Q: The target is a transposase IS200-like domain-containing protein from unclassified Gemmatimonadota.

Target sequence: MPAHRIYIHLTWSTLARRPMIDVPTRAFLDEFFRRIAIQERVTIMALGFLRTHVHLLVRTAPRYDLPRLVQLLKGGSSYAASRQPANVLGLRWNREYSATSVSPRLLREPVTYIQSQSSRHPSEAIPP

Starting minibinder sequence: DKIRVGVLEGGKMVKRTITGMEFYKIFKKQLEKARKKGEKATKKLLRALGYSVFEVYRYLKENPTPENKEGLKALQEFIRSLTEKELEYIRQ

A: All structures and binding changes here are computational predictions, not observations.

Q: What does the binder substitution Arg58→Trp do?

A: The mutant ranks higher and becomes the running best. Arg58, on helix 2, lies against the target's Asp22 and Arg51, putting two positive charges close together. Tryptophan keeps both neighbours, adds packing against target Pro19, Ile21, Ile126 and Pro127, and hydrogen-bonds to the Pro19 backbone. Relief of charge repulsion and the added contacts probably both contribute.

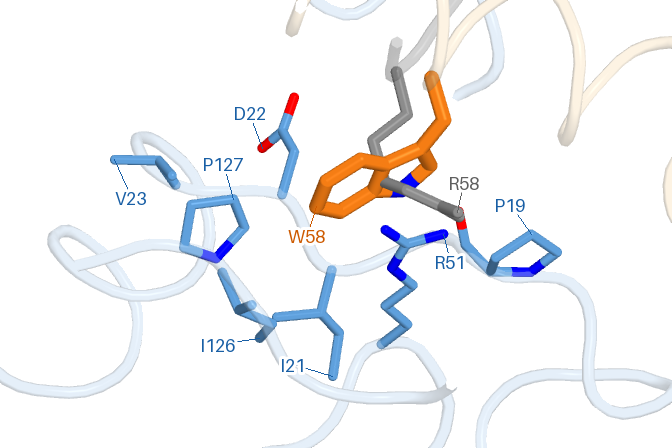
Arg58→Trp is shown with the old side chain gray, the new one orange, and target residues including Pro19, Asp22 and Arg51 blue. Only one of the repeated predictions is pictured each time, with dashes for its possible hydrogen bonds; the discussion ignores those that don't recur across predictions.

Q: What about adding Gln76→Phe, Arg80→Lys and Gln92→Met?

A: Computed binding goes down sharply, so none is kept. In the running best, Gln76 and Arg80 on helix 3 rest against the target's Val88, while the binder's terminal Gln92 meets target Leu15. The mutant cannot be placed reliably, and this comparison alone cannot separate the three substitutions.

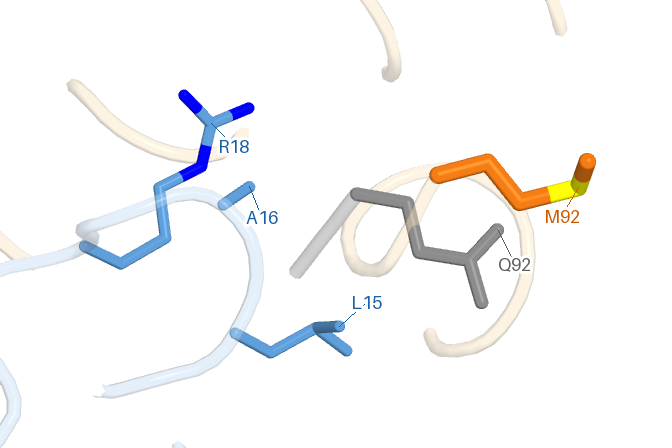
Gln92→Met is overlaid on the earlier pose beside target Leu15, Ala16 and Arg18.

Q: How do Tyr57→Lys, Gln76→Ser and Glu88→Gln fare?

A: They are expected to hurt greatly and are dropped. The binder's Tyr57 hydrogen-bonds to the backbone of target Ala86 and covers target Val88 and Leu89. Binder Gln76 also touches that valine, and binder Glu88 forms a salt bridge with target Arg92. Losing packing and a charge pair together could explain the result, but the new contacts are uncertain.

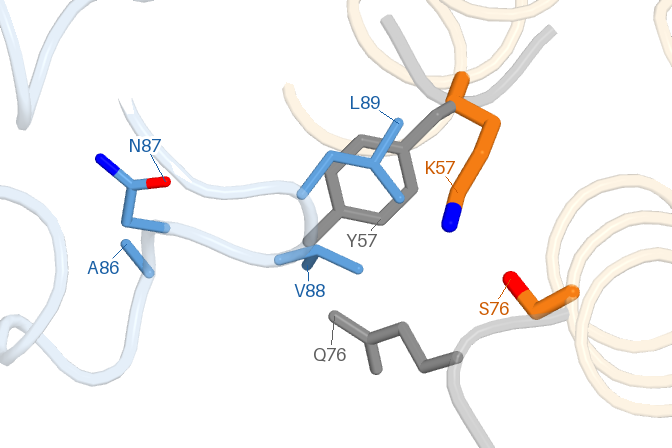
Tyr57→Lys and Gln76→Ser appear with target Ala86, Asn87, Val88 and Leu89.

Q: And Gln76→Phe alone?

A: It ranks far below the running best, so this substitution could by itself account for the earlier loss with Arg80→Lys and Gln92→Met. No dependable pose emerges. A rigid aromatic ring may fit poorly where the flexible, polar glutamine meets the target's Val88.

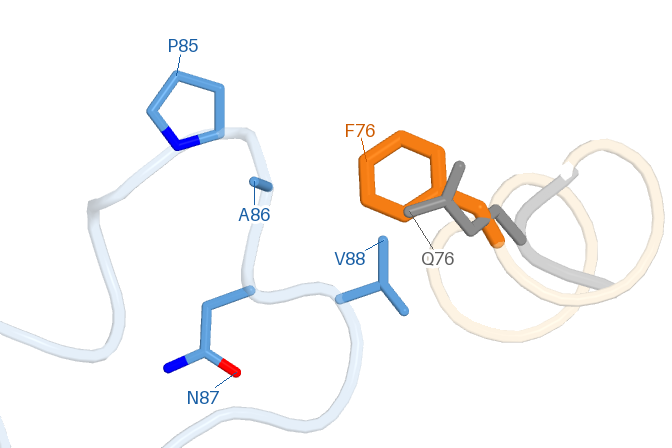
Gln76→Phe is overlaid on the earlier pose near target Pro85, Ala86 and Val88.

Q: What happens with Gly50→Val, Tyr57→Ile and Arg91→Leu?

A: Computed binding drops steeply, and the running best stands. Binder Gly50 only grazes target Arg18, but Arg91 on helix 4 lies against target Met20 and Arg92 and hydrogen-bonds to the backbone of target Leu89. The mutant removes a like-charge pairing with Arg92, yet also gives up the binder's Tyr57 hydroxyl. Its placement is unresolved, so no single cause can be assigned.

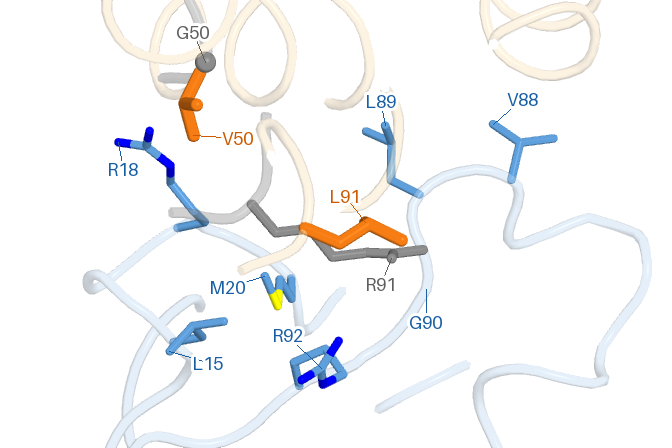
Arg91→Leu and Gly50→Val are drawn with target Arg18, Met20, Leu89 and Arg92.

Q: Where does Tyr51→Phe with Glu62→Ile rank?

A: Lower, so neither helix 2 substitution is kept. The binder shifts, and its residue 51 moves from the target's Arg18 and Pro19 to Ala16. Binder Ile62 meets target Pro19, Arg51 and Pro127, where glutamate only brushed Val23 and Pro127. Although binder Glu55 gains a salt bridge to target Arg18, binder Phe54 loses its packing on Arg18 and Pro19, and Trp58 loses its hydrogen bond. Those losses may outweigh the gains.

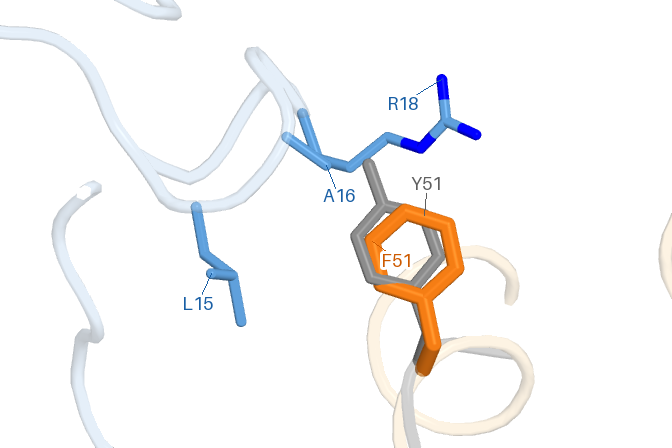
Tyr51→Phe is shown near target Leu15, Ala16 and Arg18, with the old binder overlaid on the new pose.

Q: What of Lys61→His with Ile79→Trp?

A: The pair is expected to hurt and is set aside. Lys61 on helix 2 forms a salt bridge with target Asp22, and Ile79 on helix 3 sits against target Val88 and Leu89. Histidine is mostly uncharged and tryptophan much bulkier, so either could be responsible, but there is no trustworthy pose to check.

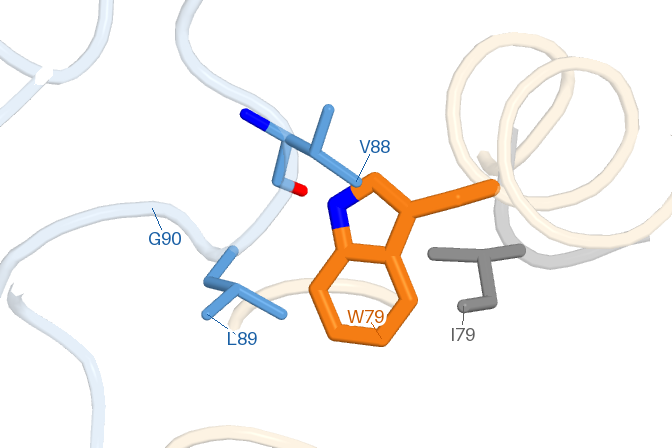
Ile79→Trp appears beside target Val88, Leu89 and Gly90.

Q: What does Leu87→Tyr do?

A: It sends computed binding far down and is not kept. Leu87, on helix 4, makes only glancing contact with the target's Val88. A large ring may be hard to accommodate here, though the mutant's position is uncertain and that light contact explains little.

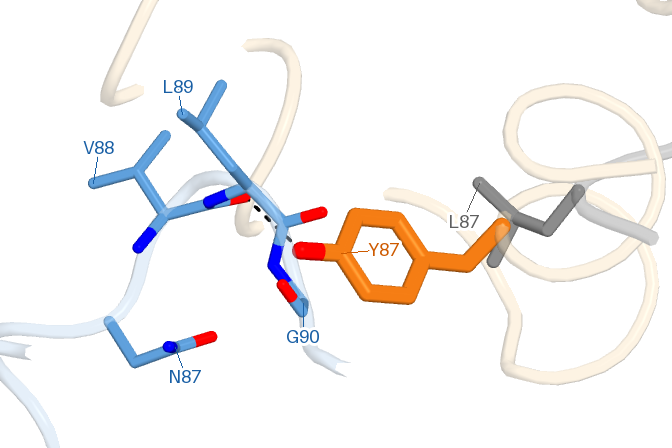
Leu87→Tyr is drawn with target Asn87, Val88, Leu89 and Gly90.

Q: And Tyr57→Leu with Leu87→Lys?

A: This mutant ranks much higher, and both substitutions join Trp58 in the running best. Binder Leu57 loses the tyrosine's bond to target Ala86 and only skims Val88 and Leu89, while binder Lys87 now rests on that leucine. Elsewhere, binder Glu55 gains a salt bridge with target Arg51, and Trp58 switches its hydrogen bond from target Pro19 to Ile21. The pair may let the helices settle differently, but the contacts do not clearly explain so large a gain.

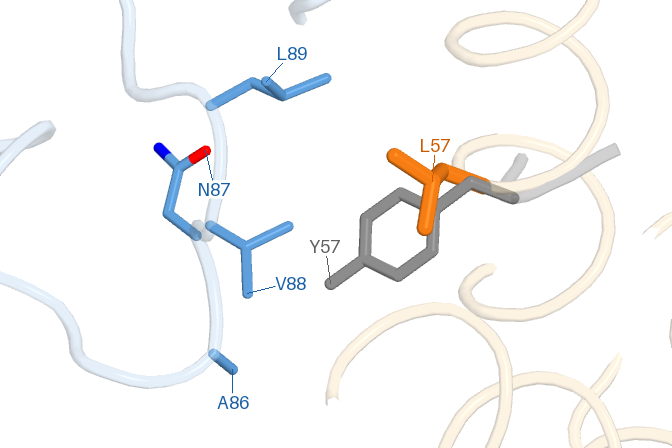
Tyr57→Leu is shown with target Ala86, Asn87, Val88 and Leu89.

Q: How about Trp58→Asn, Glu70→Lys and Phe78→Tyr?

A: Computed binding goes up greatly, making this the running best. Asn58 hydrogen-bonds to the backbone of target Pro19 instead of Ile21 and stays against Asp22 and Arg51. Binder Glu62 takes over the salt bridge to Arg51, while binder Arg47 and Lys61 gain hydrogen bonds to target Arg18 and Ala86, respectively. Positions 70 and 78 on helix 3 have no lasting target contact before or after, so the compact asparagine is a plausible contributor, though its effect is not isolated.

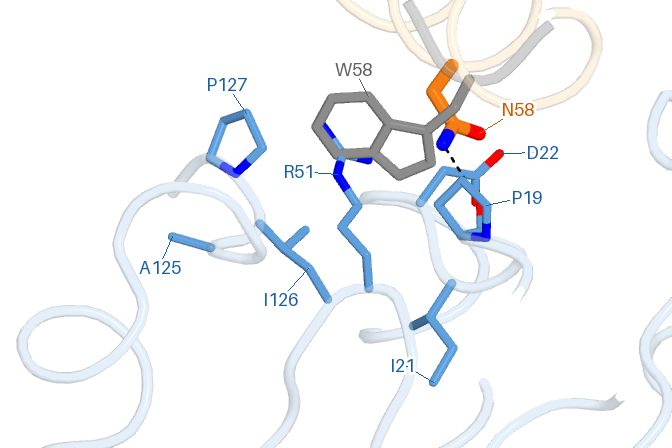
Trp58→Asn appears among target Pro19, Ile21, Asp22, Arg51 and Pro127.

Q: What does Arg80→Val do?

A: The ranking hardly moves, and Arg80 stays. Valine on helix 3 keeps the contact with target Val88 but loses the hydrogen bond to the backbone of target Pro85, suggesting that this bond adds little.

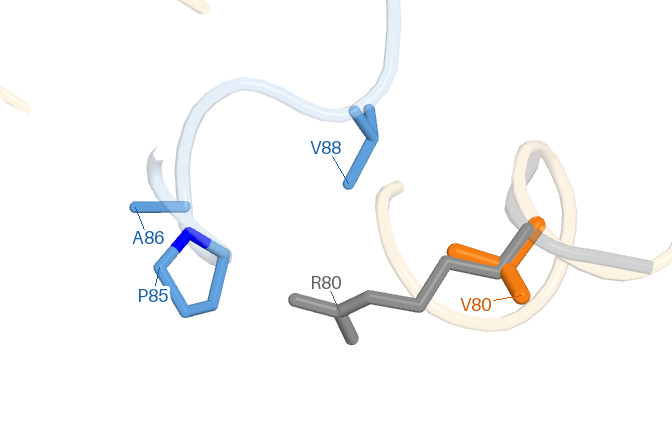
Arg80→Val is drawn beside target Pro85, Ala86 and Val88.

Q: And Leu49→Tyr, Tyr51→His and Lys61→Arg?

A: Computed binding is about the same, so these helix 2 substitutions are not carried forward. Position 49 makes no steady target contact either way, and histidine lies on target Pro19 as tyrosine did. Arginine keeps the salt bridge to target Asp22, though not the bond to Ala86. Preserving the packing and the charge pair may be enough.

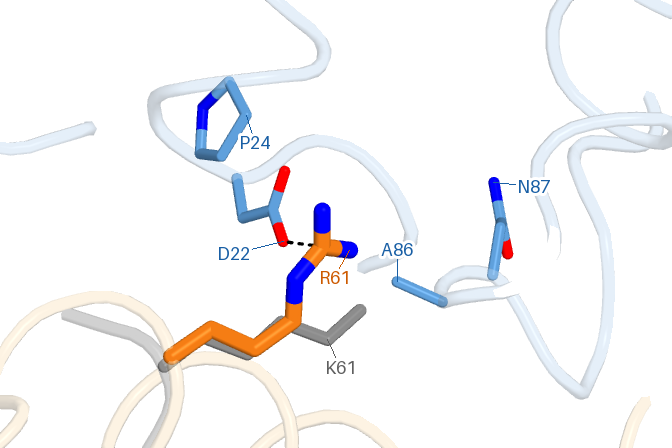
Lys61→Arg is shown near target Asp22, Pro24, Ala86 and Asn87.

Q: How does Tyr51→Lys compare?

A: It ranks about level with the running best, which keeps its tyrosine. Lysine also lies against target Pro19, presumably through its hydrocarbon stretch, so this contact does not seem to need a ring.

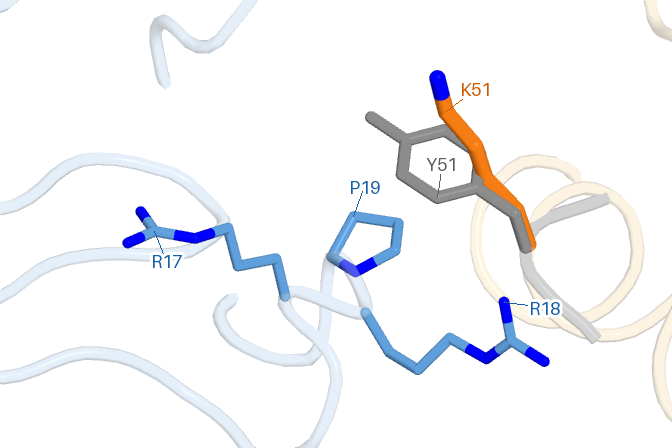
Tyr51→Lys appears with target Arg17, Arg18 and Pro19.

Q: What comes of Glu55→Asp, Ile90→Tyr and Gln92→Glu?

A: They are expected to hurt badly and are discarded. Binder residue 55 still just brushes target Pro19, and residue 90 on helix 4 keeps its backbone bond to target Arg18 and its packing on Leu89. Binder Glu92 has only faint contact with target Leu15, where glutamate packed. The binder's Arg47, Lys87 and Arg91 also lose contacts with target Arg18, Leu89 and Met20, respectively. These scattered losses may outweigh new contacts at binder positions 51 and 57.

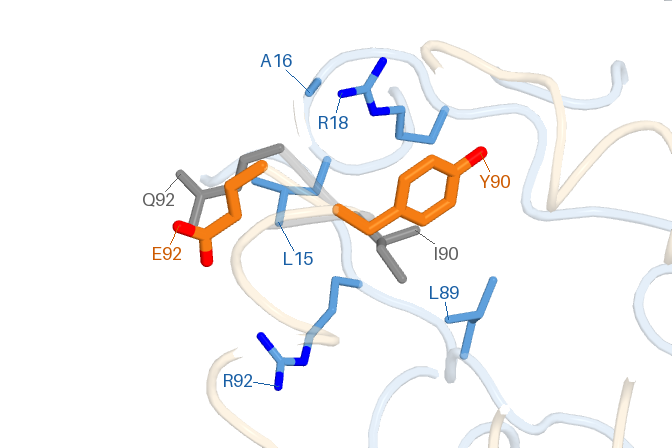
Ile90→Tyr and Gln92→Glu are drawn with target Leu15, Arg18, Leu89 and Arg92.

Q: What about Phe54→Leu with Ile90→Thr?

A: The mutant ranks far lower, leaving the running best unchanged. Phe54 on helix 2 spans the target's Arg18, Pro19, Met20 and Leu89, whereas leucine misses Met20. Binder Thr90 still touches Leu89, but its backbone bond to Arg18 passes to binder Gln92, which leaves target Leu15. The salt bridge from binder Glu88 to target Arg92 also goes. Smaller side chains probably fill this patch less well, though the two effects cannot be separated.

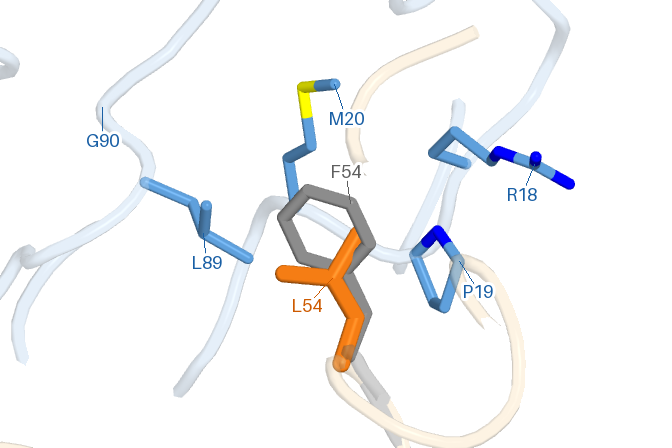
Phe54→Leu is shown among target Arg18, Pro19, Met20 and Leu89.

Q: What does Lys87→Met do?

A: It is expected neither to help nor to hurt much, and Lys87 remains. Both side chains reach from helix 4 to target Leu89, so a long, flexible chain seems to matter more here than charge.

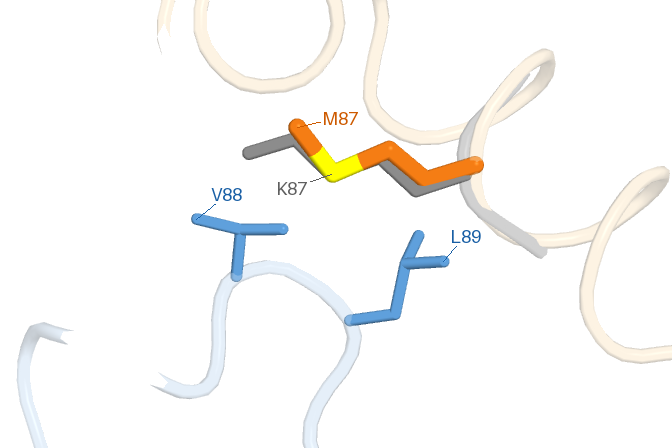
Lys87→Met appears beside target Val88 and Leu89.

Q: And Tyr51→Lys together with Asn58→Arg?

A: Computed binding falls a long way, and neither is kept. Since Tyr51→Lys alone changes little, the arginine is the likely cause. It loses the bond to target Pro19 and the contact with Asp22, and puts a positive charge beside target Arg51. Binder Lys51 now only grazes target Arg18, and the binder's Lys61 and Glu62 lose their hydrogen bonds to target Ala86 and Val23.

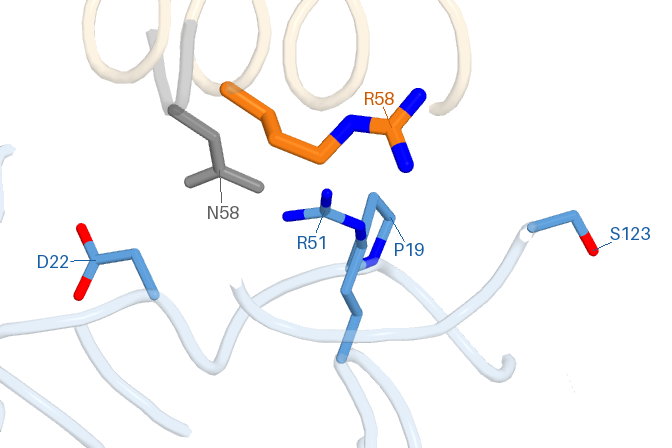
Asn58→Arg is drawn with target Pro19, Asp22, Arg51 and Ser123.

Q: How does Tyr51→Phe with Asn58→Gln fare?

A: It ranks far lower and is not adopted, which the local contacts do not explain. Binder Phe51 still lies on target Pro19, and Gln58 keeps the bond to that proline's backbone while adding one to target Arg51. Farther away, binder Arg91 loses its backbone bond to target Arg18 and its packing on Met20. The longer amide or the missing hydroxyl may subtly alter how the binder sits.

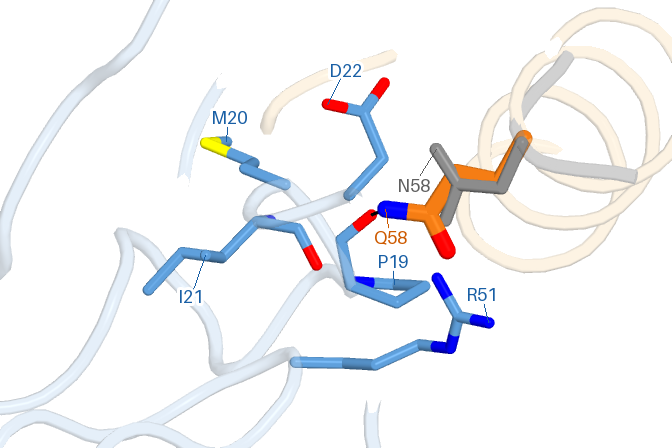
Asn58→Gln is shown among target Pro19, Met20, Ile21, Asp22 and Arg51.

Q: Which design is best overall?

A: The one carrying Tyr57→Leu, Arg58→Asn, Glu70→Lys, Phe78→Tyr and Leu87→Lys. It ranks far above the start, and its interface is predicted with confidence.

Final sequence: DKIRVGVLEGGKMVKRTITGMEFYKIFKKQLEKARKKGEKATKKLLRALGYSVFEVLNYLKENPTPENKKGLKALQEYIRSLTEKEKEYIRQ

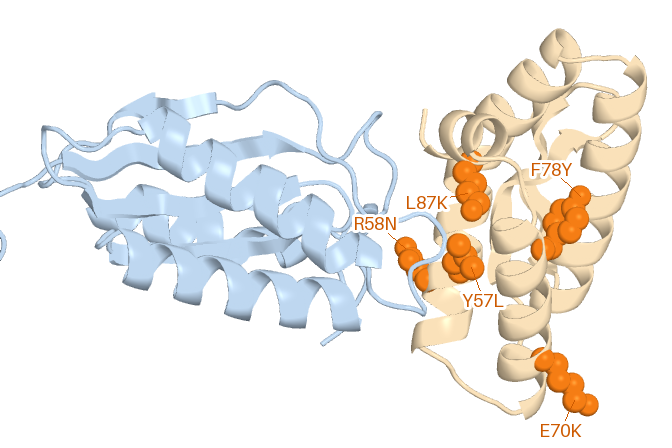
The whole final complex has the target pale blue and the binder pale orange, with side chains that differ from the start as orange spheres.

Q: What does this target want from a binder?

A: The predictions favor hydrophobic packing across two target loops, one around Arg18, Pro19 and Met20, the other around Val88 and Leu89. The binder's Phe54 bridges them, supported by Ile79, Ile90 and a flexible lysine or methionine at 87, with leucine at 57 alongside. Backbone hydrogen bonds from binder residues 47, 90 and 91 engage target Arg18.

Around that patch, they favor a compact, neutral asparagine at binder position 58, a positive side chain at 61 facing target Asp22, and glutamates at 62 and 88 facing target Arg51 and Arg92. Binder position 51 tolerates lysine or histidine, and 80 tolerates valine.

They disfavor arginine at 58, phenylalanine at 76 and tyrosine at 87. Shrinking 54 and 90, phenylalanine at 51 and glutamine at 58 also look risky, though that evidence comes only from combined substitutions.